Student: The target is a surface-adhesin protein E-like domain-containing protein from Nitrosomonadales.

Target sequence: MRKLLVTLILFVANSNAMAKWVEVDTSNRVGLTAYADTTTITKSDNKVEMWVLYDYKTIRTNARKPYMSIRGQWRYDCKEKKEQPIYEILLSENMGRGEVVGKTIYDESVKWLPVLPESVGMVYWRLACGK

Starting binder: QVPELDFSEEPSDEEARAEFQALELEAAHEGAASLLAGEPVEVEVGDKTVTMERVEVDGEPRVHVVVRDEDGNVLGESLMDARSFFDRYVMRFE

Modelled complex:
Amino acid sequence: MRKLLVTLILFVANSNAMAKWVEVDTSNRVGLTAYADTTTITKSDNKVEMWVLYDYKTIRTNARKPYMSIRGQWRYDCKEKKEQPIYEILLSENMGRGEVVGKTIYDESVKWLPVLPESVGMVYWRLACGK
Amino acid sequence: QVPELDFSEEPSDEEARAEFQALELEAAHEGAASLLAGEPVEVEVGDKTVTMERVEVDGEPRVHVVVRDEDGNVLGESLMDARSFFDRYVMRFE
């Protein structure tokens, strides 16, 4: 009984500390730093899922509530060069910290969108797909 | 007061918000070049019409998005600061 409780506590304590944000190349972007957690990459056929993070230098607002970062989960189609959102979470502090300001869970039927040229999405697609 | 016009935080409204944001994302992908050039955009997404326009509110640039059904009824509306809109939905370098 006590060993199970200790294991549960350690698991909860480690969940946020296990995120490994790696900065991605956004050399022409100002005011936004983009990150990926490559340890969250899961691949099935030509589809890849990955968690990303957008970190802002200036405050943003959602329904008057401030946020400074966005954690997102995306699918990438490595064959068709498309992207599809899964989850989006707006956080009040930088680097995905703080209070949840907004959360969106996308339906699986959401249209796959072409990855825009010269975008952070293209950088993420290349990273997720090993290109 | 600009814009308490989101779909709300209620659980049933969560699905409506996700649908609105998916339409917003698709329209922004299609209309990105026109929006960056400062032109208003109208995009047909399924049976809905999405309009997007850069506006200024108190001297600050924003993007006004309206989603309408086939009858022209407003289903949703947003007014996001332009930098956030482009960073969130378009994510382009110039």

Tutor: All structures and effects on binding described here are computed predictions, not laboratory measurements.

Student: What does D81N do?

Tutor: The binder's Asp81, on strand 4, has no stable contact with the target. The mutation is computed to be strongly unfavorable, leaving no reliable binding pose. The contacts don't explain why removing this charge costs so much. The starting design remains the parent, the best so far, on which each step builds.

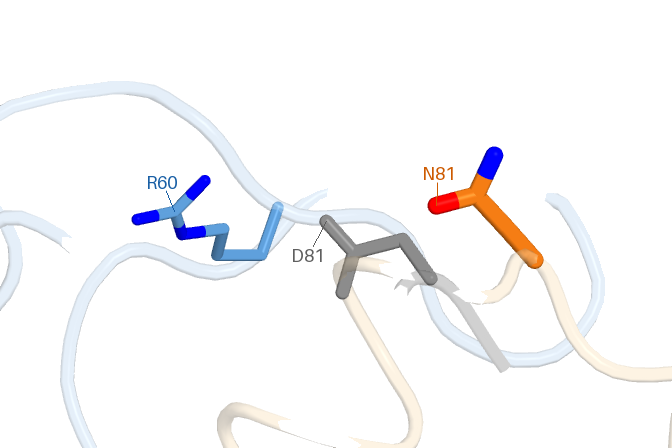
D81N beside target Arg60, with the old side chain in gray, the new one in orange and target residues in blue. These views use one predicted model apiece and draw its polar contacts as dashes; the text counts only contacts that most of the models share.

Student: And E4I+E26Q?

Tutor: The binder's Glu4 is a loop residue with no lasting target contact, while Glu26, on helix 1, rests against target Lys111 and Leu113 and forms a salt bridge with the lysine. Together the mutations are computed to be highly unfavorable, and the binder cannot be placed with confidence. Losing the salt bridge is a plausible cause, but this step doesn't separate the two changes.

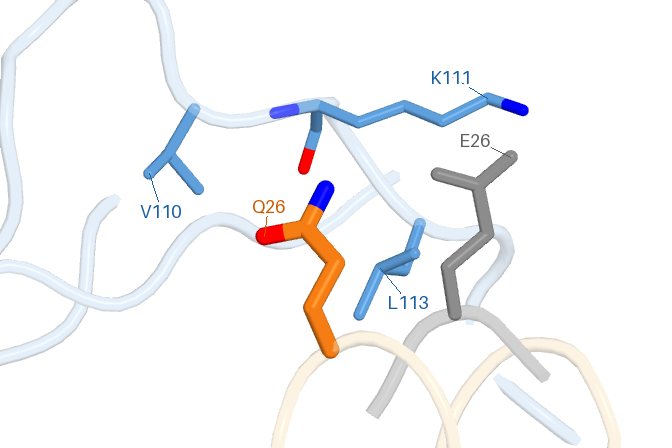
E26Q with target Val110, Lys111 and Leu113.

Student: What about E24M+R83D?

Tutor: Glu24, on the binder's helix 1, makes no consistent contact. Arg83, on helix 2, lies against target Arg60, putting two positive charges together. This step is computed to be favorable and becomes the parent.

In a shifted pose, Met24 has no steady partner either, but Asp83 touches target Val30 and forms a salt bridge with target Arg29, as does binder Glu94. Binder Arg17, Arg92 and Phe93 each lose a hydrogen bond. Replacing repulsion with attraction probably helps, though neither mutation can be credited alone.

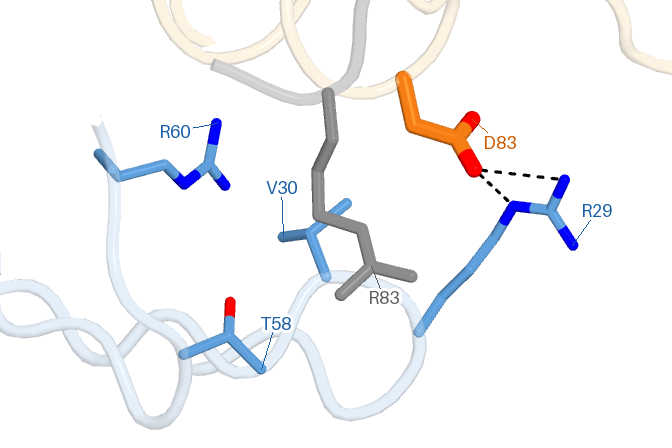
R83D among target Arg29, Val30, Thr58 and Arg60.

Student: How does L25A fare?

Tutor: Leu25, on the binder's helix 1, nestles against target Trp74, Pro85 and Tyr106. Shortening it is computed to be very unfavorable, and no dependable pose emerges. Alanine's methyl group is presumably too small to cover this hydrophobic patch.

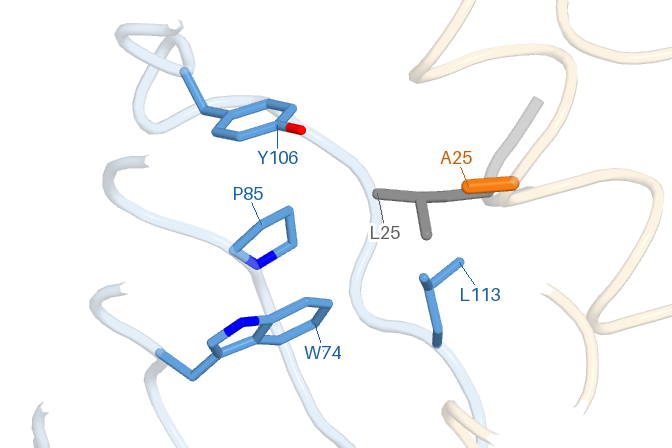
L25A laid onto the parent's pose, with target Trp74, Pro85, Tyr106 and Leu113.

Student: What happens with E26L+D83Y?

Tutor: Both binder residues form salt bridges, Glu26 with target Lys111 and Asp83 with target Arg29. The pair is computed to be sharply unfavorable, with no trustworthy placement of the binder. Neither leucine nor tyrosine supplies a negative charge, so either lost bridge, or both, could be responsible.

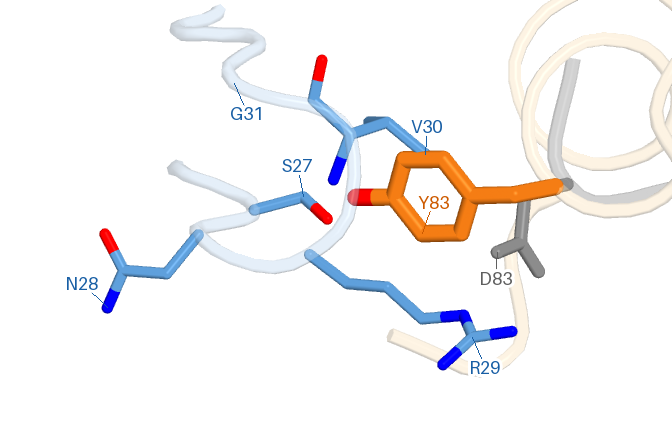
D83Y overlaid on the parent's pose, beside target residues Ser27 through Gly31.

Student: And P3I?

Tutor: Pro3 sits in a loop near the binder's N-terminus, without a regular target partner. The change is computed to be favorable, so it joins E24M+R83D in the parent. Ile3 has no such partner either. Elsewhere, binder Met91 now leans on target Arg29, but the contacts offer no direct explanation for the gain.

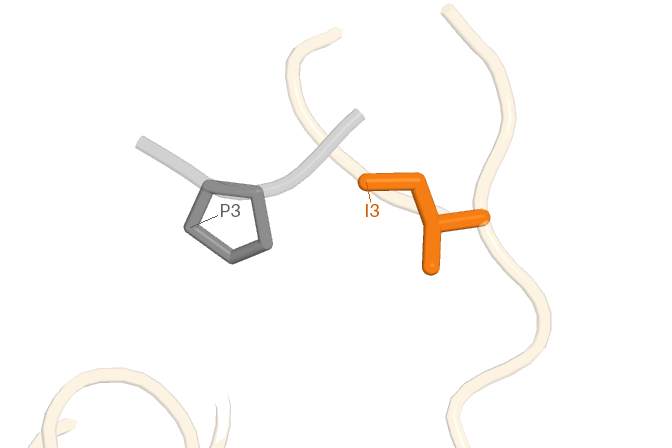
P3I with the old binder laid onto the new pose and no target residue near enough to draw.

Student: What does E9P do?

Tutor: Glu9, in a binder loop, only grazes target Lys65. Proline there is computed to be roughly neutral, and the parent stays. The faint contact disappears, which suggests it contributes little.

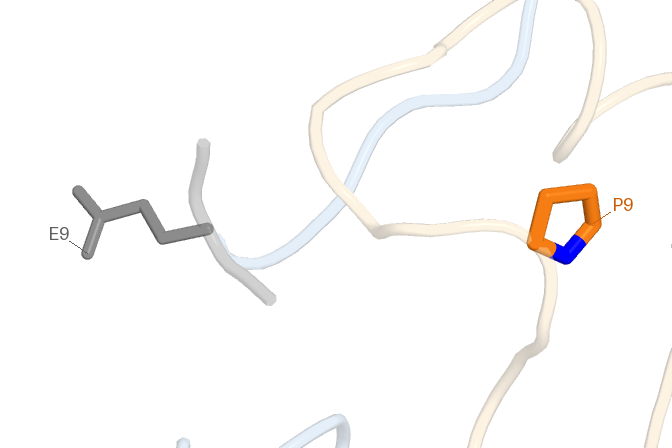
E9P with the old binder overlaid on the new pose and no target residue within drawing range.

Student: How about E26K?

Tutor: The binder's Glu26 still lies against target Leu113 and pairs with target Lys111. Reversing its charge is computed to be strongly unfavorable, and the pose becomes uncertain. This mutation stands alone, so position 26 itself matters, probably because lysine turns attraction to Lys111 into repulsion.

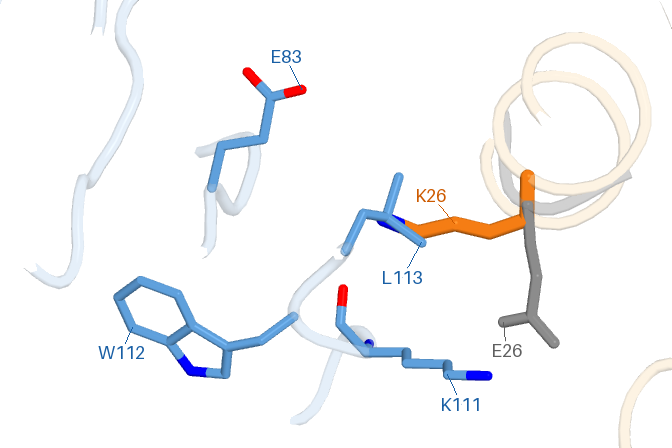
E26K placed on the parent's pose, with target Glu83, Lys111, Trp112 and Leu113.

Student: And E94D?

Tutor: Glu94, the binder's C-terminal residue, uses its backbone to hydrogen-bond with target Arg29 and the backbone of Val120. The swap is computed to be unfavorable by a wide margin.

Asp94 contacts Arg29 and forms a salt bridge with it, but both backbone bonds go. The pose shifts, binder Met91 takes over the bond to Val120, and binder His29 leaves target Pro114 for target Glu83. The shorter acid may draw the tail into a poorer arrangement despite the new bridge.

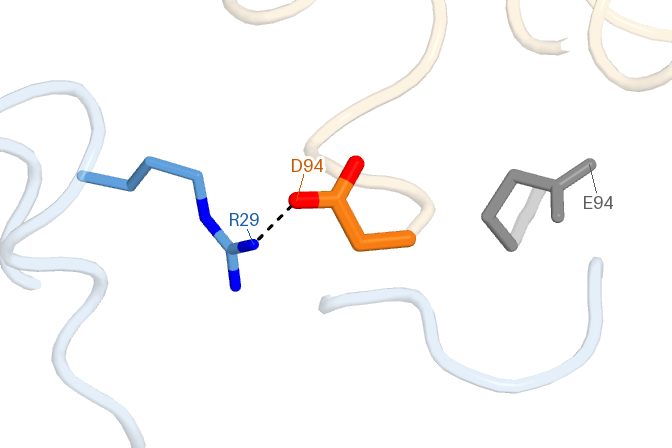
E94D beside target Arg29, with the old binder laid onto the new pose.

Student: What comes of D83I?

Tutor: In the current parent, binder Asp83 only brushes target Arg60. Isoleucine is computed to be highly unfavorable. It sits against target Val30 and Arg60 in a shifted pose. Binder Asp87 loses its salt bridge to Arg60, although Asp81 gains one, and binder His29 again leaves target Pro114. An acid seems to suit this arginine-rich region better than a hydrophobic group does.

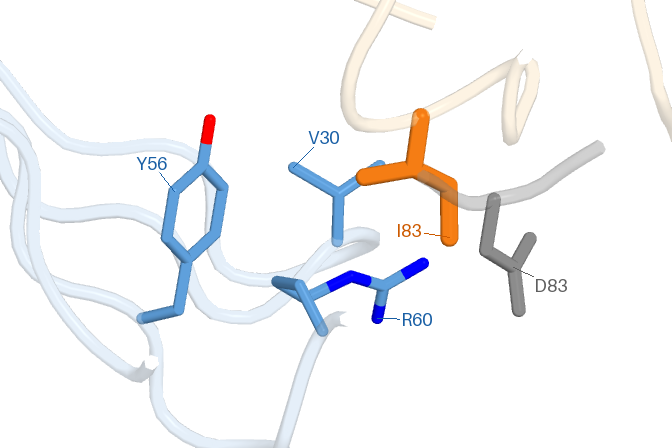
D83I with target Val30, Tyr56 and Arg60.

Student: What about R88K+F93H?

Tutor: Both lie on the binder's helix 2. Arg88 forms a salt bridge with target Glu88, hydrogen-bonds to Asn62 and rests on Leu90, while Phe93 contacts target Leu113. This step is computed to be very unfavorable.

Lys88 scarcely reaches target Glu88, His93 moves to target Asn28, and in the shifted pose binder Arg92 loses target Tyr54 and Trp74. Lysine may be unable to reproduce arginine's several bonds, and histidine is less hydrophobic than phenylalanine, but their shares of the loss are unknown.

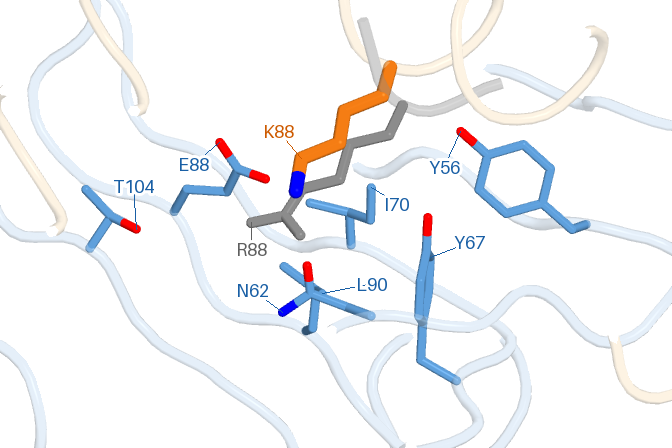
R88K amid target Tyr56, Asn62, Tyr67, Ile70, Glu88, Leu90 and Thr104.

Student: And E9Q?

Tutor: The binder's Glu9 has just its glancing contact with target Lys65. Glutamine is computed to make little difference and is not carried forward. It lightly touches target Ala63. As with proline, the result suggests a tolerant position at the edge of the interface.

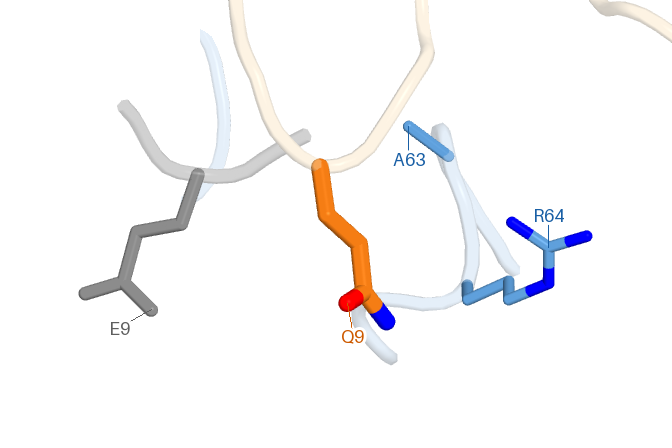
E9Q near target Ala63 and Arg64, with the old binder superimposed on the new pose.

Student: How does A22Y turn out?

Tutor: Ala22, on the binder's helix 1, is tucked against target Tyr106. The mutation is computed to be markedly unfavorable. Tyr22 lies against target Lys111 instead, and binder Arg88 loses its hydrogen bond to target Asn62, although binder Asp81 and Asp83 gain polar contacts. The ring may be too bulky for the space alanine occupies.

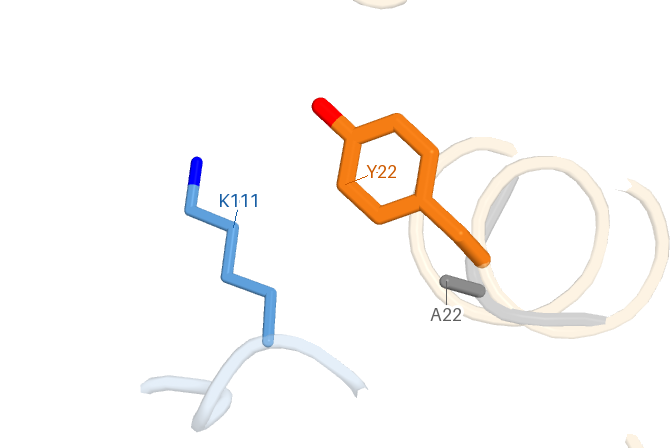
A22Y beside target Lys111, with the old binder laid onto the new pose.

Student: What does E26G do?

Tutor: It removes the binder side chain that contacts target Lys111 and Leu113. That is computed to be strongly unfavorable. Gly26 hardly meets Leu113, the salt bridge is gone, and binder Arg88 and Glu94 each lose a hydrogen bond. Glycine may also weaken the helix, but the missing negative charge is common to glutamine, leucine, lysine and glycine here, making it the likeliest shared cause.

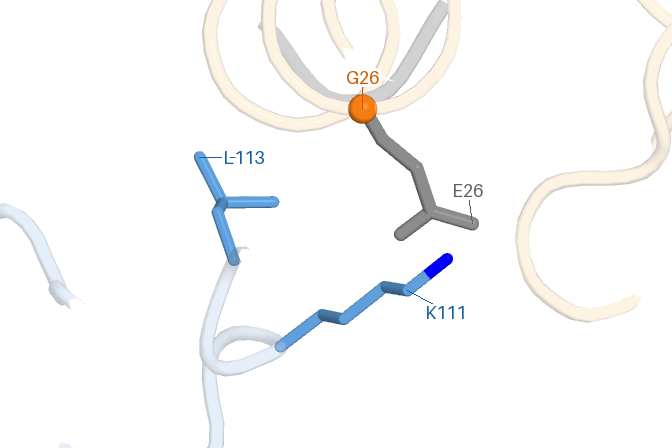
E26G with target Lys111 and Leu113.

Student: And D87I?

Tutor: Asp87, on the binder's helix 2, lies against target Tyr56 and forms a salt bridge with Arg60. Its replacement is computed to be heavily unfavorable. The binder adopts a different pose, with Ile87 against target Leu32 and Tyr54. The charge pair probably helps position helix 2, and the new hydrophobic contacts apparently don't compensate.

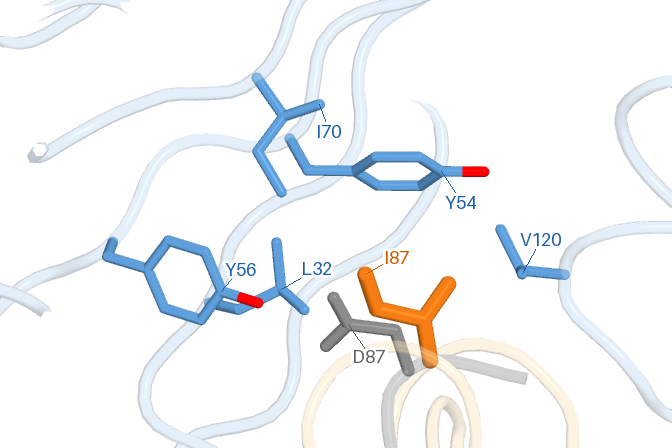
D87I with target Leu32, Tyr54, Tyr56, Ile70 and Val120, the old binder overlaid on the new pose.

Student: What about E94V?

Tutor: The parent's Glu94 holds target Arg29 and Val120 through its backbone. Valine is computed to be favorable and is kept. Both hydrogen bonds survive, unlike with aspartate, so the backbone's placement seems to matter more than a side-chain charge.

As the pose shifts, binder Gln21 trades contact with target Tyr106 for a hydrogen bond to Thr104. Binder Leu25 reaches target Leu113 and binder Asp81 meets target Thr61, while binder Met91 loses target Leu32. The benefit may come from this overall resettling.

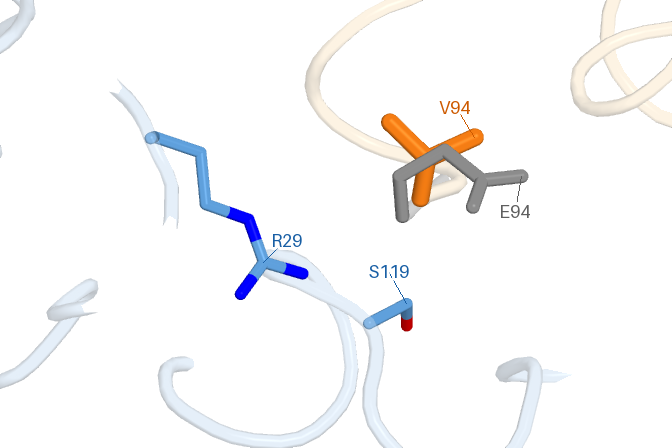
E94V with target Arg29 and Ser119.

Student: Which design is best overall?

Tutor: The one carrying P3I+E24M+R83D+E94V. It is computed to be far more favorable than the start, and its interface is predicted with confidence.

Final binder: QVIELDFSEEPSDEEARAEFQALMLEAAHEGAASLLAGEPVEVEVGDKTVTMERVEVDGEPRVHVVVRDEDGNVLGESLMDADSFFDRYVMRFV

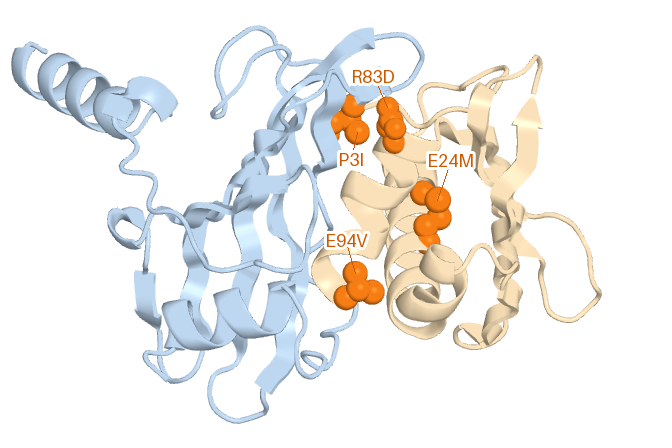
The final complex, with the target in pale blue, the binder in pale orange and side chains that differ from the start as orange spheres.

Student: So what does this target want from a binder?

Tutor: On the binder's helix 1, the predictions favor a small residue at 22, a sizable hydrophobic one at 25 against target Pro85, Tyr106 and Leu113, and glutamate at 26 facing target Lys111.

Around helix 2, they favor aspartates at 83 and 87, both paired with target Arg60, and keeping Asp81 on the nearby strand. Binder Arg88, bonded to target Asn62, Glu88 and Thr104, and Phe93, on target Leu113, look worth retaining, though they are only changed together. Binder Gln21, His29, Ser84 and Arg92 add hydrogen bonds that no mutation probes directly. At 94, valine is favored, with the backbone bonded to target Arg29 and Val120.

The predictions argue against enlarging 22, shrinking 25, placing aspartate at 94, or giving up the acids at 26, 81, 83 and 87, even where the replacement makes new contacts.